Student: The target is an HTH LytTR-type domain-containing protein from Sphingobacteriaceae, possibly just one domain of it: MSCATFQEVFSNNSGVVYQCDLESCFYVEFEGKRAKYSVRNLMQLKRKLDHFKIEEIFAVDSLNPSGVEIVTISTTNYCYILNPLQIIRFRELLDQTFFNLHVNQVLKDCLQYAVLA

The starting binder is a nanobody, numbered sequentially along its chain: QVQLVESGGGSVQAGGSLRLSCAASGNTSSIRIMGWFRQGPGKEREGVASIRTIGGSTYYTDSVKGRFTISQDNAKNTIYLQMNSLKPEDTAMYFCAGAPRLTWEPLLPSNYAYWGRGTQVTVSS

Structure prediction before any mutation:
């Protein structure tokens, strides 16, 4: 049995991210790859994907003729092998996920301090 | 306000093939995932295969991987289940189902809100 408080944070054509409050974790599916993330590991993934510069990942040269990048998550065995379009799509998935998490936190904070119940 | 209608069931000898269809009507834009479930005699309903309506990700229970293929035709609001290499254990009432929300457990019947009446599949040895 998985988490009873499973909640979709964001989804698009490339994937979906769920939040599980009971386990304090996230579940990420990206182009068929499914993995469970702690908050810290999801933040690590976000930071690693954000580090790529668009102009650099599309540049093909003799030092990276395959054109793919490898993204690993420390403390896990997770490994992504991503072409430039996949990097863009994964960043889109996570950018919107984190935006939605921020919006949800702002709404929660406002309701906590609301005088009107 | 969503209706699901299955077709394509029947009897077939072991090793044979069948193709099930499920047409959705009504408020079909609300459906985020559709799938096939089955219930054999004296058994609980179990997930067989499901597919996200946007993006097309598919999910299969282990016992059907490599033998069954779920697909969709979004223009017709229809999903299909191509069942190859059928075994007597595949004998069951097959139900089409849909849900308005995605879930990490896409083969769990309790996550589905809309259900068809079912179509019988019988595989004889």

Where is the site?

Tutor: It covers target strands carrying Glu8, Asn12, Val16, Tyr18, Glu29 and Arg34, plus loop residues including Phe6 and Asn13. All structures and binding effects here are computed and still need experimental testing.

Student: What happens with Gly55 to Tyr and Ser57 to Asp, in the binder's CDR2?

Tutor: The starting design has no reliable pose, so their original contacts are unknown. Predicted affinity falls. The candidate has no reliable pose either, leaving the drop unexplained, and we keep the start.

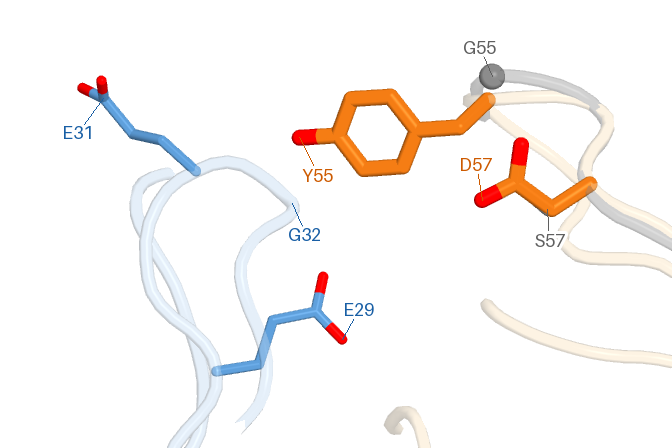
Gly55 to Tyr and Ser57 to Asp near target Glu29, Glu31 and Gly32, with the old binder overlaid on the new pose (old side chains gray, new orange, target blue). These views use one predicted model apiece and draw its polar contacts as dashes; the text counts only contacts that most of the models share.

Student: And Leu102 to Asn, in CDR3?

Tutor: Again the old contacts are unknown. The swap is expected to help, giving our working design. Asn102 hydrogen-bonds to target Glu8 and Ser11 and rests against Tyr18. Its amide probably suits these polar neighbors better than leucine does.

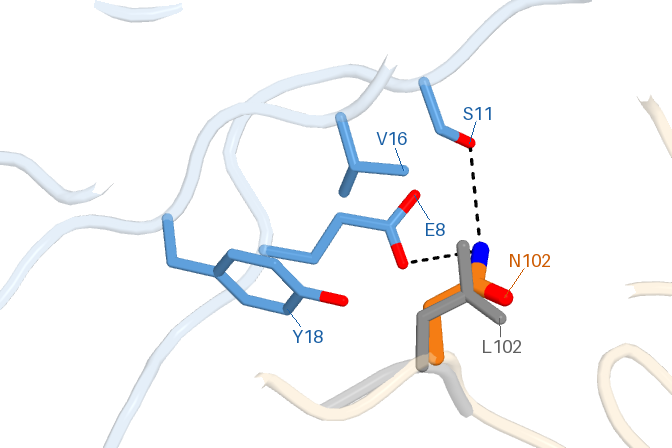
Leu102 to Asn with target Glu8, Ser11, Val16 and Tyr18.

Student: What about Ile54 to Gly, in CDR2?

Tutor: Ile54 lies against target Asn13. Predicted affinity falls, so isoleucine stays. Glycine makes no lasting contact. Although binder Trp104 gains contact with target Glu29, Ser57 loses its hydrogen bond to that residue and Glu105 leaves target Phe6. Removing the side chain may loosen the whole fit.

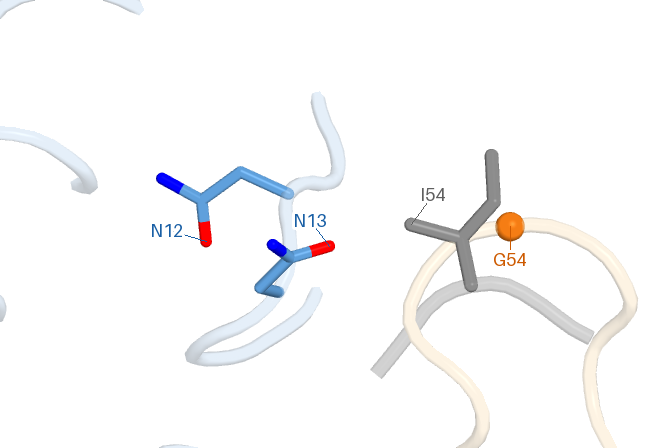
Ile54 to Gly with target Asn12 and Asn13.

Student: Suppose we combine Ile54 to Leu with Pro100 to Lys?

Tutor: Ile54 touches target Asn13, while Pro100, in CDR3, has no steady partner. Predicted affinity rises, and both swaps join the working design. Leu54 reaches target Asn12 as well as Asn13, and binder Arg52 gains a hydrogen bond to Asn12's backbone. Lys100 makes no steady contact. Leucine's shape may fit better, but the two effects cannot be separated.

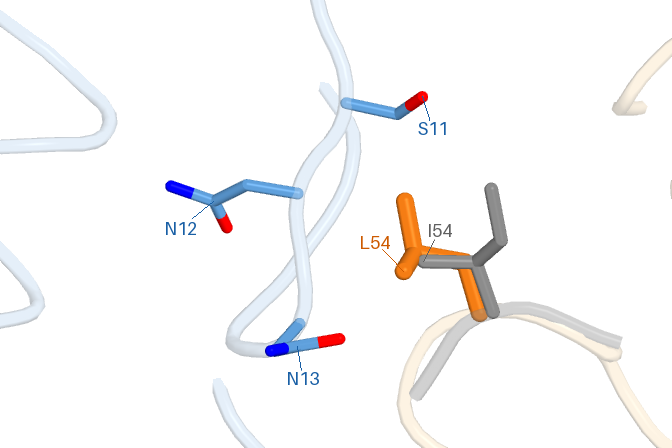
Ile54 to Leu with target Ser11, Asn12 and Asn13.

Student: How do Asn102 to Trp and Glu105 to Phe fare?

Tutor: Asn102 now hydrogen-bonds to target Glu8 and touches Val16 and Tyr18, while Glu105, also in CDR3, grazes target Phe6 and Arg34. The pair is expected to hurt badly, so we keep neither. No dependable pose remains. Added bulk or lost polarity at either position could be responsible.

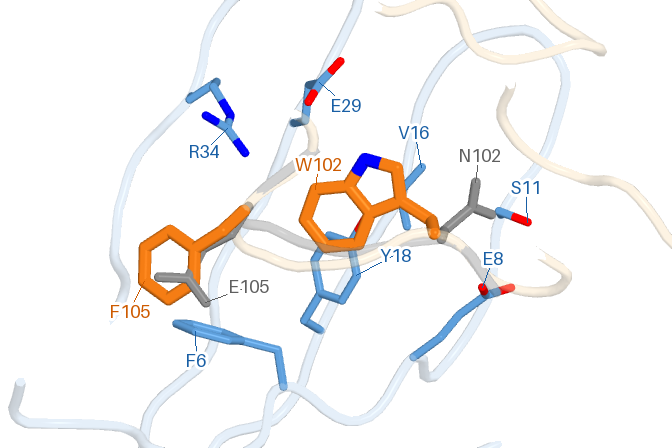
Asn102 to Trp and Glu105 to Phe, overlaid on the earlier pose, near target Phe6, Glu8, Tyr18 and Arg34.

Student: And Tyr59 to Leu, in CDR2?

Tutor: Tyr59 presses against target Glu29 and hydrogen-bonds to it. Predicted affinity rises, so the working design takes this swap. Leu59 rests on target Arg34, and binder Arg52 forms a salt bridge with Glu29. Removing the tyrosine may free that carboxylate for a charged partner.

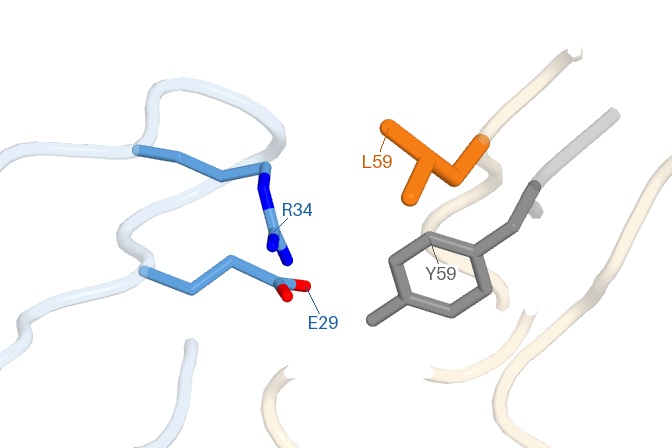
Tyr59 to Leu with target Glu29 and Arg34.

Student: What does Thr28 to Ile do in the binder's CDR1?

Tutor: Thr28 has no lasting contact with the target. Predicted affinity is essentially unchanged, and threonine stays. Isoleucine finds no partner either, which probably explains the indifference.

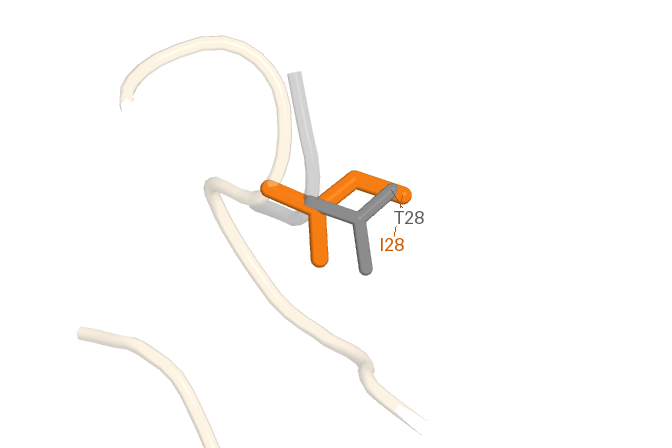
Thr28 to Ile, with no target residue close enough to show.

Student: What about Leu54 to Ile together with Asn102 to Leu?

Tutor: Leu54 covers target Asn12 and Asn13, and Asn102 supplies the hydrogen bond to target Glu8. Predicted affinity falls sharply, so both swaps are dropped. Ile54 reaches only Asn13. Leu102 touches target Glu8, Val16 and Tyr18, but its side chain cannot hydrogen-bond. Binder Arg32 gains a salt bridge to Glu8, while Arg52 loses its own to Glu29. The earlier single swap suggests position 102 accounts for some of the loss.

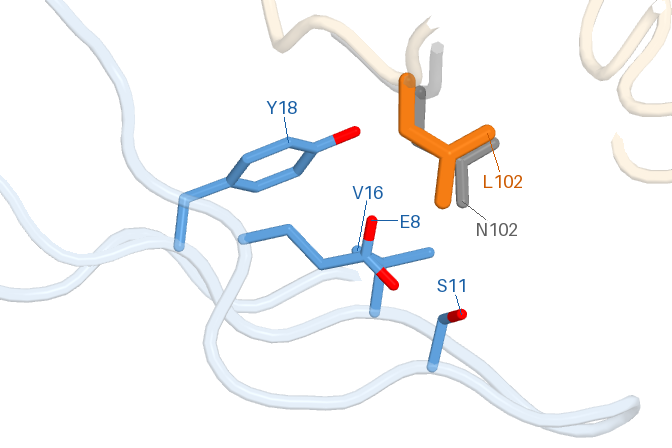
Asn102 to Leu with target Glu8, Ser11, Val16 and Tyr18.

Student: And Leu54 to Pro?

Tutor: This replaces the side chain lying on target Asn12 and Asn13. A large fall in affinity is predicted, and leucine stays. The candidate has no trustworthy pose. Proline has less reach and restricts the backbone, which may distort CDR2.

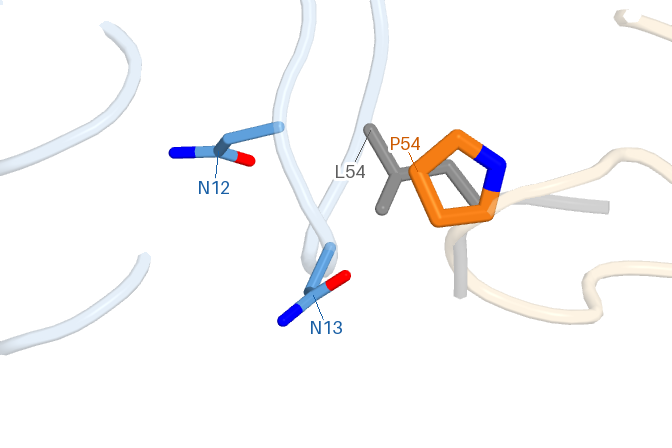
Leu54 to Pro, overlaid on the earlier pose, with target Asn12 and Asn13.

Student: How about Arg52 to Leu, also in CDR2?

Tutor: Arg52 hydrogen-bonds to target Asn12's backbone, touches Gly15 and Val16, and pairs with Glu29. The swap is expected to hurt greatly and is discarded. No convincing pose emerges, plausibly because leucine lacks the length, charge and hydrogen-bond donors that link those residues.

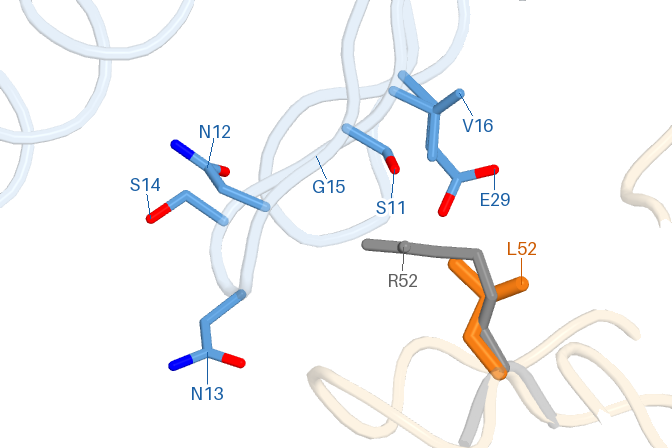
Arg52 to Leu, overlaid on the earlier pose, with target Ser11 through Val16 and Glu29.

Student: What happens with Gly55 to Asp?

Tutor: Gly55 only brushes target Asn13. Predicted affinity falls steeply, so we keep glycine. The pose becomes uncertain, and so faint a contact explains little. There may be no room for a side chain, or the loop may need glycine's backbone freedom.

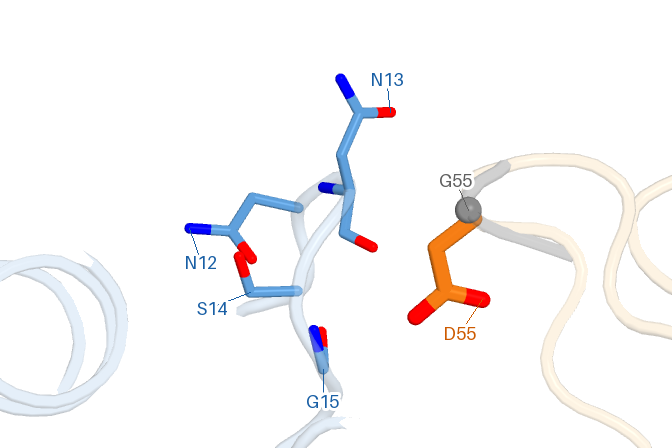
Gly55 to Asp, overlaid on the earlier pose, with target Asn12 through Gly15.

Student: And Leu54 to Thr?

Tutor: Leu54's partners are still target Asn12 and Asn13. The expected affinity falls a long way, and the working design stands. Thr54 touches both, but binder Arg52 loses Asn12's backbone and Gly15, instead hydrogen-bonding to target Tyr18 and approaching the like-charged Arg34. Leucine may therefore help position Arg52.

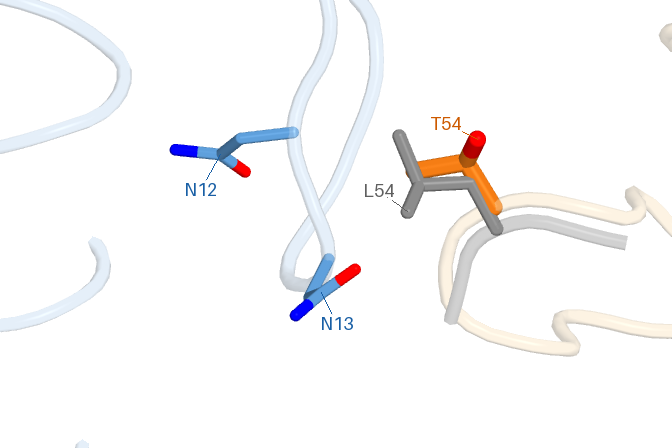
Leu54 to Thr with target Asn12 and Asn13.

Student: What about Glu105 to Leu?

Tutor: Glu105 rests against target Phe6. Predicted affinity falls markedly, so glutamate remains. Leu105 still touches Phe6, but binder Arg52 loses its hydrogen bond to target Asn12. The local contacts do not explain this, though a greasier residue beside an aromatic ring is evidently no guaranteed gain.

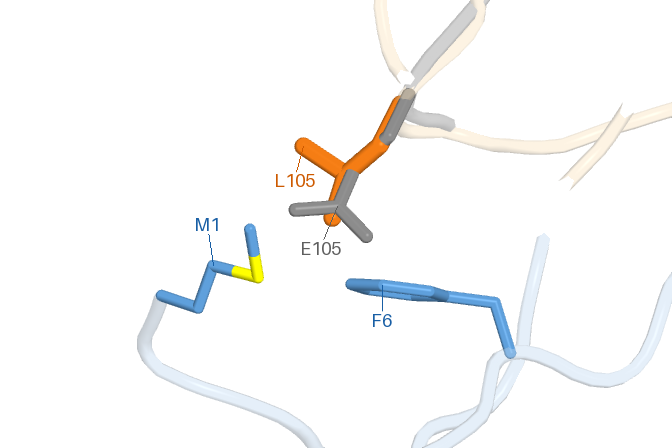
Glu105 to Leu with target Met1 and Phe6.

Student: Suppose Leu54 to Thr comes with Trp104 to Phe?

Tutor: Leu54 meets target Asn12 and Asn13. Trp104, in CDR3, nestles among target Phe6, Tyr18, Tyr27, Val28 and Arg34, and its backbone hydrogen-bonds to Arg34. Together the swaps are expected to hurt severely, and neither is kept. No reliable pose remains. A smaller ring may underfill that space, but Thr54 alone is already very costly, so phenylalanine's share is unknown.

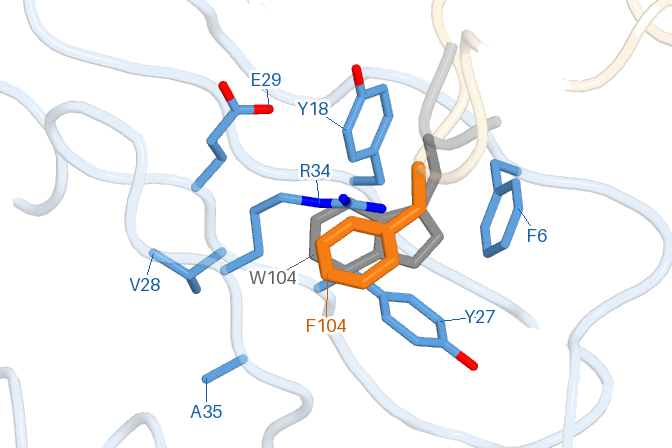
Trp104 to Phe with target Phe6, Tyr18, Tyr27, Val28 and Arg34.

Student: And Gly55 to Ala with Thr103 to Ala?

Tutor: Gly55 grazes target Asn13, and Thr103, in CDR3, hydrogen-bonds through its backbone to target Tyr18. Predicted affinity falls heavily, so both original residues stay. The pose is again uncertain. Alanine could in principle keep that backbone bond, so altered loop shape is a possible cause, at either position.

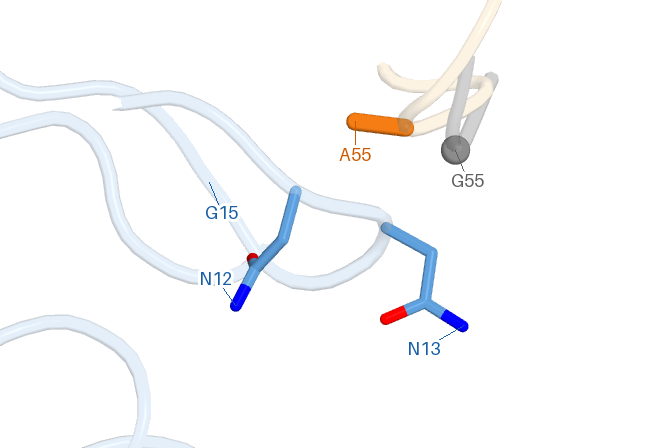
Gly55 to Ala with target Asn12, Asn13 and Gly15.

Student: Which design comes out best?

Tutor: The one carrying Ile54 to Leu, Tyr59 to Leu, Pro100 to Lys and Leu102 to Asn. Its predicted affinity is far above the start's, with moderate confidence in the interface: QVQLVESGGGSVQAGGSLRLSCAASGNTSSIRIMGWFRQGPGKEREGVASIRTLGGSTLYTDSVKGRFTISQDNAKNTIYLQMNSLKPEDTAMYFCAGAKRNTWEPLLPSNYAYWGRGTQVTVSS

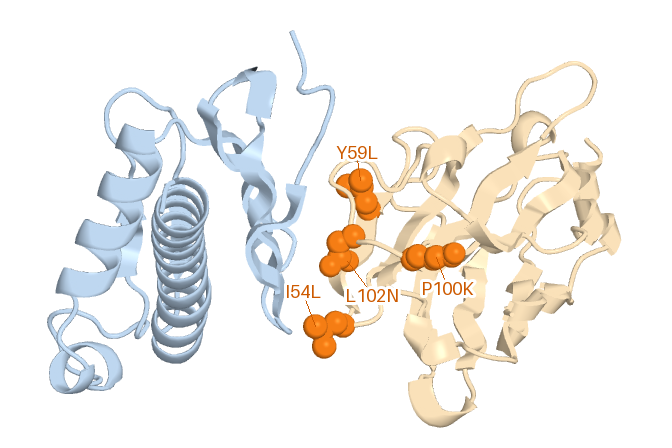
The final complex, with the target pale blue, the binder pale orange and side chains differing from the start as orange spheres.

Student: So what does this target want from a binder?

Tutor: The predictions favor an interface carried by CDR2 and CDR3. In CDR2, they favor Arg52's long, positive side chain linking target Asn12 and Glu29, Leu54 against target Asn12 and Asn13, glycine at 55, and Leu59 on target Arg34. Binder Ser57 adds a hydrogen bond to Glu29.

In CDR3, they favor a small amide at 102 facing target Glu8, and glutamate over leucine at 105. Thr103's backbone meets target Tyr18, and Trp104's large ring sits among the target's aromatics, though neither is tested alone.

They argue against shortening side chain 54, putting aspartate at 55, or trading the polar residues at 52, 102 and 105 for hydrophobic ones.